# Reshaping a nanobody against a DUF3850 protein

The target is a DUF3850 domain-containing protein from an unclassified Cornellvirus, and the sequence used here may be just one domain of it. The binding site spans several strands and the neighboring helices and loops.

Target sequence: MQMTRELKIYPEYFYGVVTGVKKAELRRTDDRTFNTGDLLVLHECTDGKYTGQQIAARITDVSDVTQFVGKPMALLSFELCD

Starting nanobody (VHH, 121 residues): EVQLVESGGGLVQPGGSLRLSCAASGRTSSIAIMGWFRQAPGKGRELVASIRSDSGTTYYPDSVEGRFTISRDNAKRMVYLQMNSLRAEDTAVYYCAAIATGGTLTSRKYWGQGTQVTVSS

Folding the sequences together gives this model.
Amino acid sequence: MQMTRELKIYPEYFYGVVTGVKKAELRRTDDRTFNTGDLLVLHECTDGKYTGQQIAARITDVSDVTQFVGKPMALLSFELCD
Amino acid sequence: EVQLVESGGGLVQPGGSLRLSCAASGRTSSIAIMGWFRQAPGKGRELVASIRSDSGTTYYPDSVEGRFTISRDNAKRMVYLQMNSLRAEDTAVYYCAAIATGGTLTSRKYWGQGTQVTVSS
């Protein structure tokens, strides 16, 4: 069963996602898992406040990068939804 | 694709310093993390430094913290490892590595050929 994950993202990275330039995101996996097919809802946030902008993307690949950063982390590849 | 080429290895006395360089070419804009690993004889490959492309955040294991510094020159597509206060146990083959998103919605790991660092007393 696919899951929906609500994530915060800074405006400069949000812009990259909206324009299609940014197609992957690094996220901690300490207390959660991400699976191919999961829905990401990325909420633009700055200085602790939501701007009101959001975008949805579908995870296309999950790569464990723990050995590269020394803590539980994944590289999430994604494509935008309709 | 991404290609990685290391340089700067050599023989050094304990307490000495070396600077390793890694030249990246190809689709370098897709690199999410770059790092340095090392492998001593009879041991597994271990991370010694990494740097994130998005934030510039660095990470070092305790064994090298305070002695090794990773840095990046985006204009030259170079990543460096400054190694200070070298010890005999730092002797290893050092590999530059990268994780990059491919043009196909997946990610891949890329490795250089390795450069030998020998610390001898």
């Amino acid at each position: 069963m696919q899951m929906t994950r609500e994530l915060k993202i800074y405006p400069e990275y949000f812009y990259g996602v909206v324009t299609g330039v940014k197609k992957a995101e690094l996220r901690r996996t300490d207390d959660r898992t991400f699976n191919t097919g999961d829905l990401l809802v990325l909420h633009e946030c700055t200085d602790g406040k939501y701007t009101g902008q959001q975008i949805a993307a579908r995870i296309t690949d999950v790569s464990d990068v723990t050995q590269f950063v020394g803590k539980p982390m994944a590289l999430l590849s994604f494509e935008l939804c309709d | 694709e991404v290609q990685l080429v290391e340089s700067g290895g050599g023989l050094v006395q304990p307490g000495g310093s070396l600077r390793l360089s890694c030249a990246a070419s190809g689709r370098t804009s897709s690199i999410a993390i770059m790092g340095w690993f090392r492998q001593a004889p009879g041991k597994g490959r271990e991370l010694v430094a990494s740097i994130r492309s998005d934030s510039g955040t660095t990470y070092y294991p305790d064994s090298v913290e305070g002695r090794f510094t990773i840095s990046r020159d985006n204009a030259k597509r170079m990543v460096y490892l400054q190694m200070n206060s070298l010890r005999a146990e730092d002797t290893a083959v050092y590999y530059c590595a990268a994780i990059a998103t491919g043009g196909t919605l997946t990610s891949r790991k890329y490795w250089g050929q390795g450069t030998q660092v020998t610390v001898s007393s």

Residues are numbered sequentially along each chain, not by an antibody scheme. All structures here are computed, and all binding effects are predicted from them rather than measured.

At the start, the binder's Ile33, Phe37, Leu47, Ala97, Ile99 and Lys109 surround the target's Phe68. The binder's CDR2 loop reaches target Tyr13, while CDR3 runs along target Thr60, Asp61 and Ser63. Each step is compared with the baseline, the best design so far.

## Step 1: D54E

Problem: Is D54E a gain, a loss or neutral for predicted binding?

Solution: A gain, and it becomes the baseline. In CDR2, Asp54 packs against target Tyr13 and makes a backbone hydrogen bond to it. Glu54 loses that bond but keeps the packing and forms a salt bridge with target Lys22. Its extra methylene probably supplies the reach, outweighing the nearby negative charge of target Glu25.

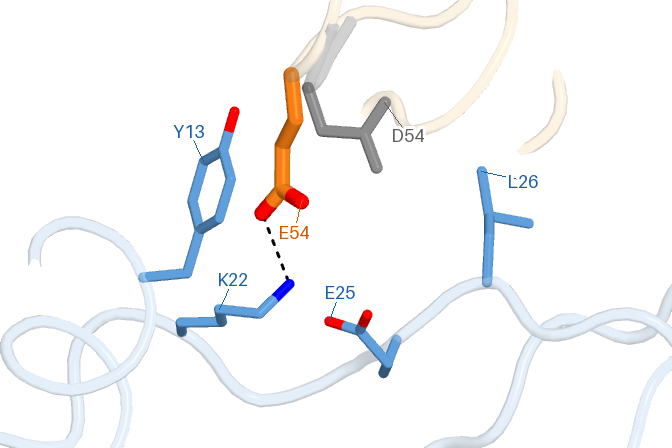
D54E, with the old side chain gray, the new one orange, and target Tyr13, Lys22, Glu25 and Leu26 blue. In every panel, a dashed line is a polar contact in that particular model; the text counts only contacts that most of the models share.

## Step 2: A98S

Problem: Is the A98S variant predicted to bind more tightly or more loosely than the baseline?

Solution: Neither, so the baseline stays. Alanine and serine at this CDR3 position both just graze target Phe68, and the added hydroxyl finds no partner on the target.

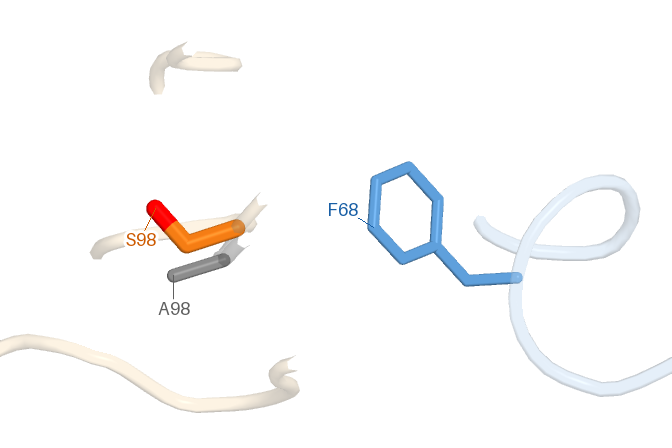
A98S beside target Phe68.

## Step 3: S107A

Problem: How would S107A change the modelled interaction?

Solution: It likely wouldn't, and the swap is set aside. Binder residue 107 makes a backbone hydrogen bond to target Asp61 either way, which may explain why the hydroxyl is dispensable.

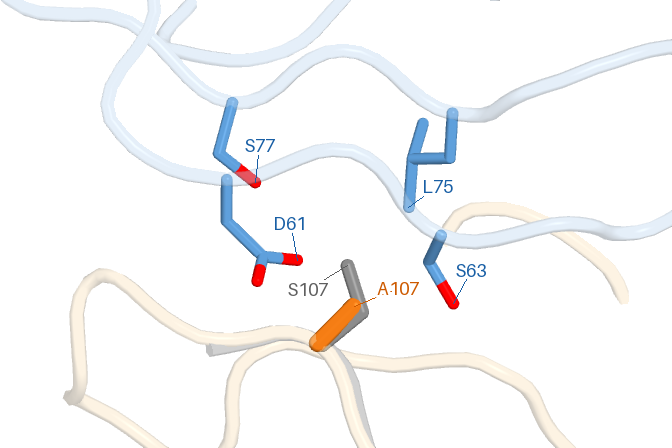
S107A with target Asp61, Ser63, Leu75 and Ser77.

## Step 4: L105I

Problem: If we introduce L105I, does predicted binding go down?

Solution: No, it holds steady, and leucine stays. Leu105 in CDR3 rests against target Thr60, whereas isoleucine, branched nearer the backbone, only brushes target Thr60 and Asp61. The lighter contact has no evident cost.

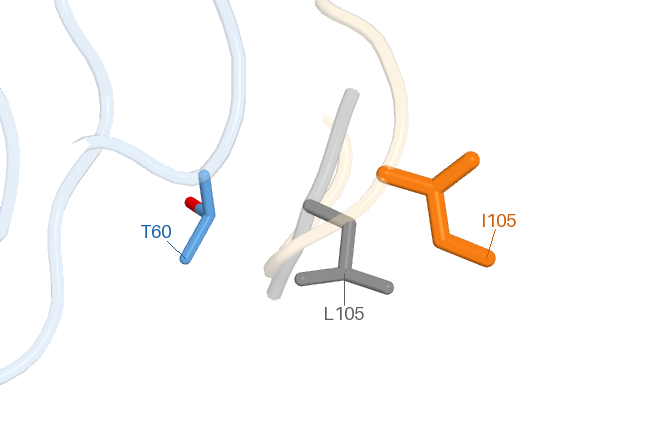
L105I beside target Thr60.

## Step 5: E54T

Problem: Does E54T count as a predicted gain, a loss or neutral?

Solution: A large loss, so Glu54 stays. Threonine still leans on target Tyr13 but, short and uncharged, cannot form the salt bridge with target Lys22. New CDR3 contacts do not compensate, which suggests that the charge pair matters.

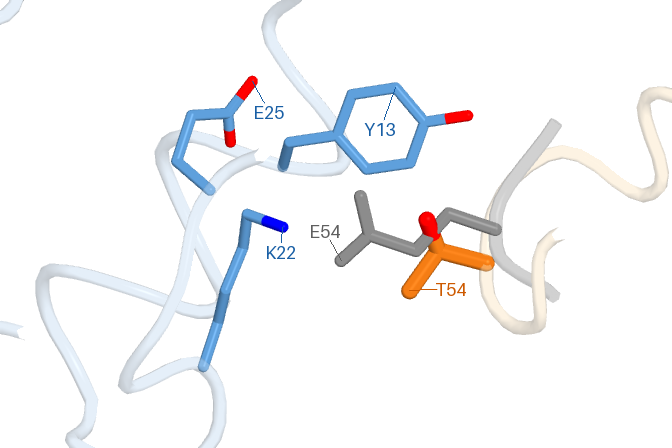
E54T with target Tyr13, Lys22 and Glu25.

## Step 6: S50R

Problem: Does S50R make a tighter or a looser binder?

Solution: Far looser, by prediction, and it is dropped. Ser50 in CDR2 hydrogen-bonds to the backbone of target Phe68. The arginine variant cannot be placed reliably on the target, so its contacts are unknown. A long, charged side chain may simply not fit here.

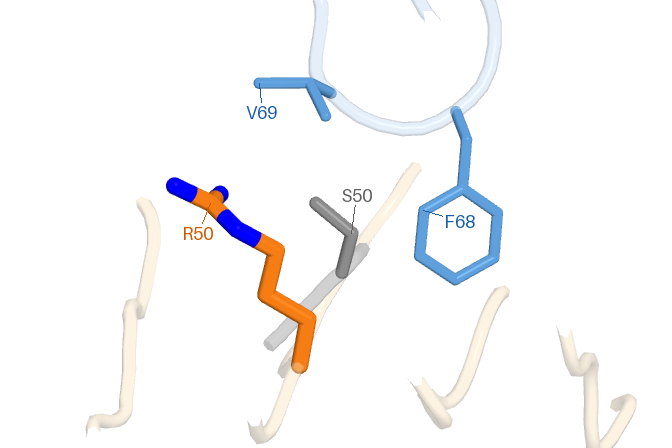
S50R with target Phe68 and Val69.

## Step 7: M34S, A98S, G103S and T106V

Problem: How would M34S, A98S, G103S and T106V together change the interaction?

Solution: They are predicted to strengthen it, and all four join the baseline. In CDR3, Val106 packs against target Asp61, which threonine only skims, and neighboring Leu105 gains contact with target Lys23 and a backbone hydrogen bond to target Thr60. Before and after, binder positions 34 (CDR1) and 103 (CDR3) make no lasting target contact, and 98 hardly reaches target Phe68. CDR3 may sit better overall, but no single swap can take the credit.

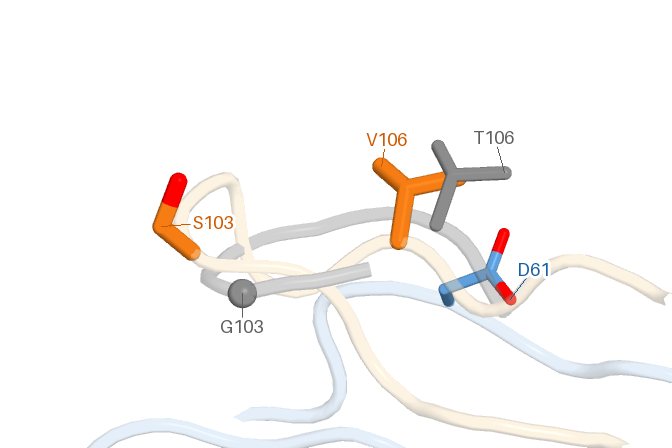
T106V and G103S, with target Asp61.

## Step 8: A32V, E54D, S98A and S103Y

Problem: With A32V, E54D, S98A and S103Y, does predicted binding fall?

Solution: Yes, sharply, and none is kept. Binder Asp54 loses the salt bridge to target Lys22. In CDR1, Val32 adds target Leu26 to alanine's contact with Leu75, while binder positions 98 and 103 remain peripheral. The lost bridge is a plausible cause, though this step does not isolate it.

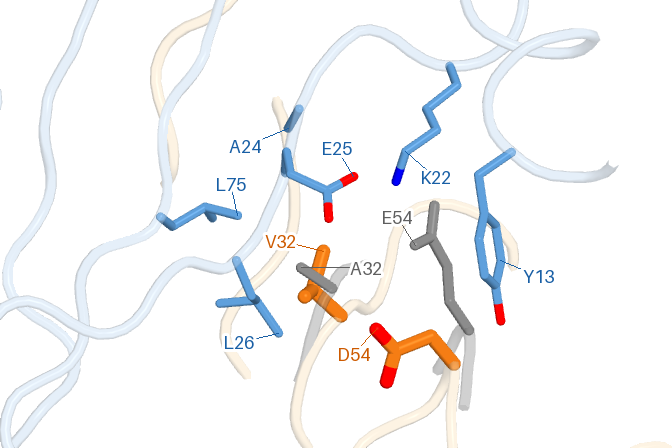
E54D and A32V with target Tyr13, Lys22, Leu26 and Leu75.

## Step 9: E54D, S98A, I99L and V106T

Problem: Is combining E54D, S98A, I99L and V106T a gain, a loss or neutral?

Solution: A large predicted loss, so the baseline stands. Binder Asp54 makes a backbone hydrogen bond to target Tyr13 but again misses Lys22. In CDR3, Ala98 slips away from the target, Leu99 keeps target Val65 and Phe68 and adds Leu75, and Thr106 still meets target Asp61. Suspicion again falls on the missing bridge, although the other swaps may contribute.

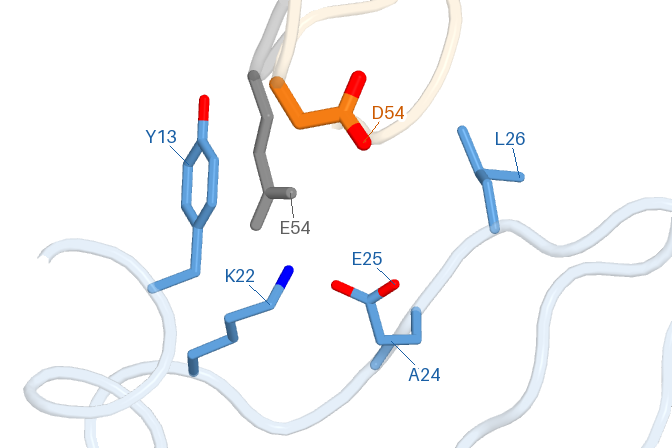
E54D with target Tyr13, Lys22 and Glu25.

## Step 10: I33L, R52S, S98L and L105F

Problem: Do I33L, R52S, S98L and L105F tighten or loosen predicted binding?

Solution: They loosen it greatly and are discarded. Binder Arg52 lies against target Leu26 and Met73, whereas little Ser52 scarcely reaches Leu26. Binder Leu33 adds target Val69, and Leu98 and Phe105 keep their predecessors' contacts. Losing arginine's long packing surface may hurt, but the four effects cannot be separated.

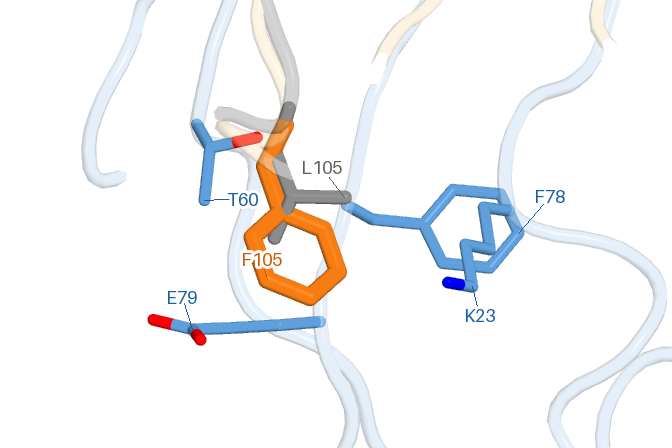
L105F with target Lys23, Thr60, Phe78 and Glu79.

## Step 11: L105H

Problem: What would L105H do to the modelled interaction?

Solution: Probably very little, so leucine remains. Histidine keeps the backbone hydrogen bond to target Thr60 and the packing against Thr60 and Glu79. It trades contact with target Lys23 for a hydrogen bond to the backbone of target Phe78, apparently an even exchange.

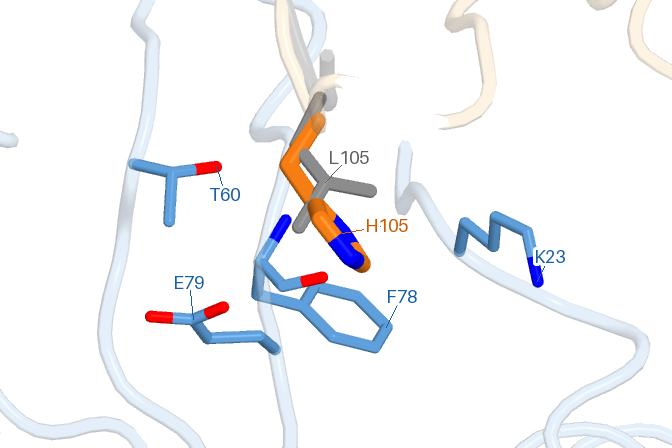
L105H with target Lys23, Thr60, Phe78 and Glu79.

## Step 12: L105S

Problem: If we introduce L105S, does predicted binding go down?

Solution: Yes, it drops, and the swap is rejected. Serine keeps the backbone hydrogen bond but gives up leucine's packing against target Lys23, Thr60 and Glu79. Since isoleucine and histidine are tolerated, some bulk seems to matter more than any particular contact.

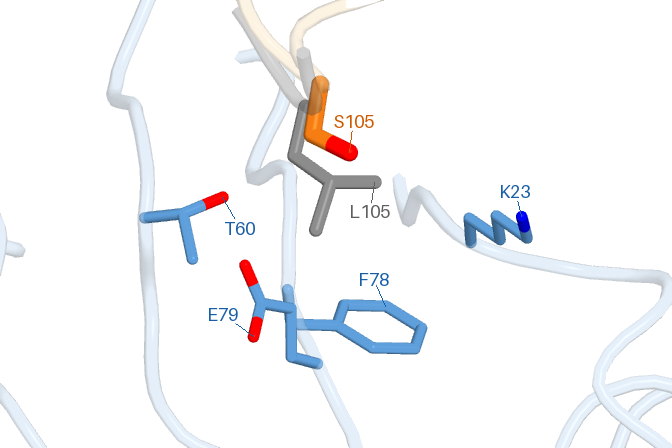
L105S with target Lys23, Thr60, Phe78 and Glu79.

## Step 13: T101M

Problem: Is T101M a gain, a loss or neutral for predicted binding?

Solution: A loss, so threonine stays. In this baseline, Thr101 of CDR3 hydrogen-bonds to Ser77 on a target strand. Methionine has no hydroxyl and settles against target Lys23 instead, seemingly a poor substitute.

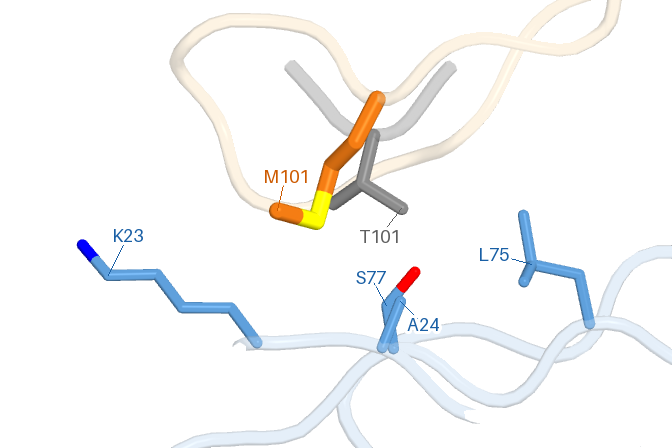
T101M with target Lys23, Ala24, Leu75 and Ser77.

## Step 14: K109V

Problem: Relative to the baseline, is the K109V variant a tighter or a looser binder?

Solution: Tighter, by prediction, and it becomes the baseline. Both side chains at this CDR3 position contact target Phe68. Elsewhere, binder Ile99 picks up target Leu75, and binder Glu54 loses packing against target Lys22 while keeping the salt bridge. Compact, nonpolar valine may suit this hydrophobic patch better than flexible, charged lysine.

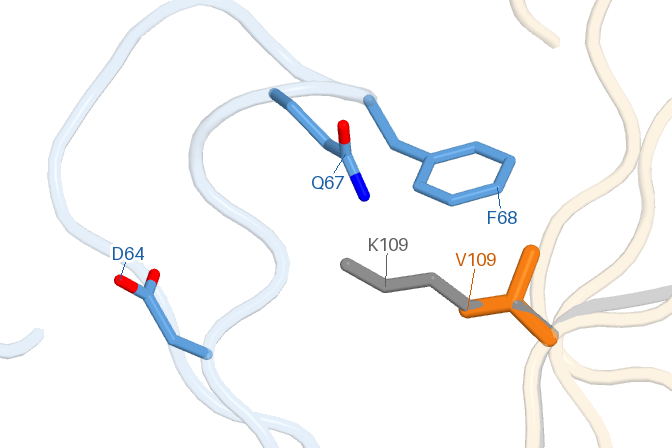
K109V with target Asp64, Gln67 and Phe68.

## Step 15: T101S

Problem: How would T101S change the interaction?

Solution: It is predicted to weaken it greatly, and is not kept. Binder Thr101 both hydrogen-bonds to and packs against target Ser77. The serine variant yields no trustworthy pose, so contacts cannot explain the drop. Serine retains a hydroxyl, hinting that threonine's methyl group also matters, perhaps for packing or loop shape.

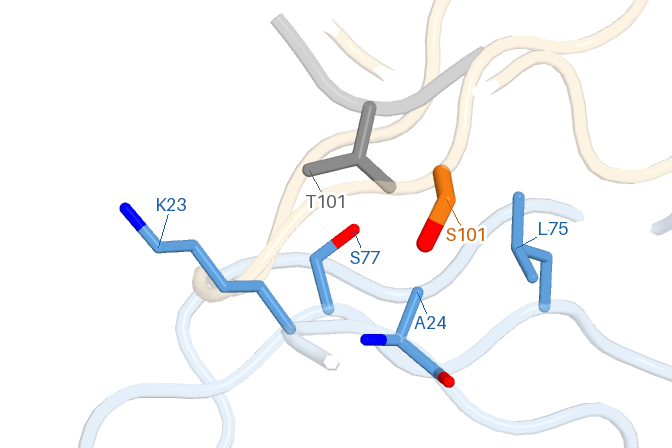
T101S laid onto the earlier design's pose, with target Lys23, Ala24, Leu75 and Ser77.

## Step 16: A32M, S50L, E54R and L105F

Problem: Do A32M, S50L, E54R and L105F lower predicted binding?

Solution: Yes, steeply, and the baseline is unchanged. The original residues meet target Leu75, Phe68, Lys22 and Thr60, respectively, but the variant has no dependable pose to compare. Binder Arg54 could repel target Lys22, and larger residues at binder positions 32 and 50 could crowd the interface, though neither idea is tested alone here.

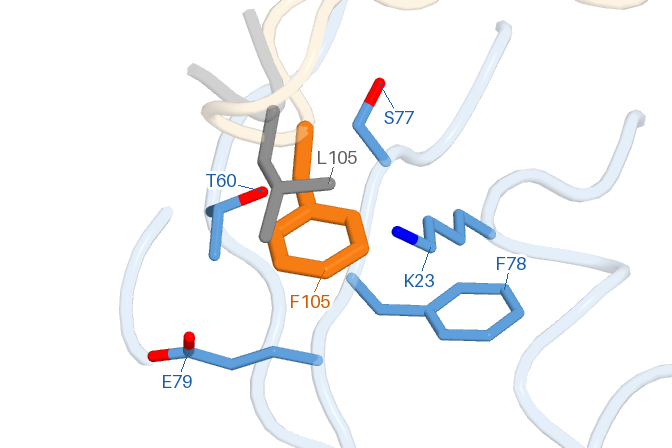
L105F laid onto the earlier design's pose, with target Lys23, Thr60 and Glu79.

## Step 17: R52W, Y59F, I99N and T101W

Problem: Are R52W, Y59F, I99N and T101W together a gain, a loss or neutral?

Solution: A large predicted loss, and none is carried forward. In CDR2, Trp52 trades target Met73 for Leu75, and Phe59 loses target Gly70. In CDR3, Asn99 gains a hydrogen bond to target Ser63 but puts a polar amide against target Val65 and Phe68. Binder Trp101 covers target Ala24, Leu75 and Ser77 without threonine's hydrogen bond. Mismatched polarity may contribute, but the blame cannot be assigned to one swap.

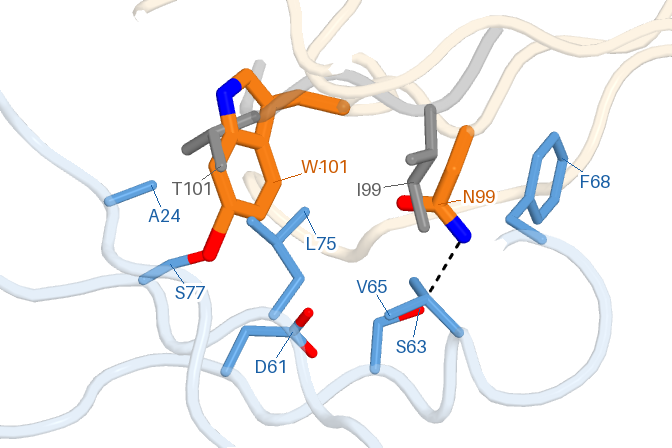
I99N and T101W with target Ala24, Ser63, Val65, Phe68, Leu75 and Ser77.

## What this target wants

The best design comes from step 14 and carries M34S, D54E, A98S, G103S, T106V and K109V. It is predicted to bind far better than the start, and its interface is modelled with confidence.

Final sequence: EVQLVESGGGLVQPGGSLRLSCAASGRTSSIAISGWFRQAPGKGRELVASIRSESGTTYYPDSVEGRFTISRDNAKRMVYLQMNSLRAEDTAVYYCASIATGSTLVSRVYWGQGTQVTVSS

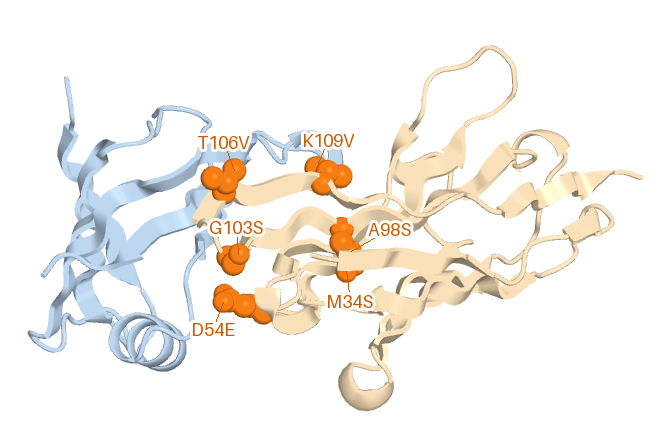
The final complex, with the target pale blue, the binder pale orange and side chains that differ from the start as orange spheres.

The predictions favor a nonpolar cradle for target Phe68, built from binder Ile33, Phe37, Leu47, Ala97, Ile99 and Val109, with small Ser50 hydrogen-bonding to the target backbone. Of the nonpolar positions, only 109 is tested alone, and there valine beats lysine.

Around that core, they favor glutamate at binder position 54 to reach target Lys22, threonine at 101 against target Ser77, and a reasonably bulky residue such as leucine or histidine at 105, beside target Thr60. Binder positions 98 and 107 accept either alanine or serine, while the support for Arg52 and Val106 comes only from combined swaps.

On the binder, the predictions argue against shortening or neutralizing Glu54, putting arginine at 50, shrinking 105 to serine, and replacing Thr101, even with something as similar as serine.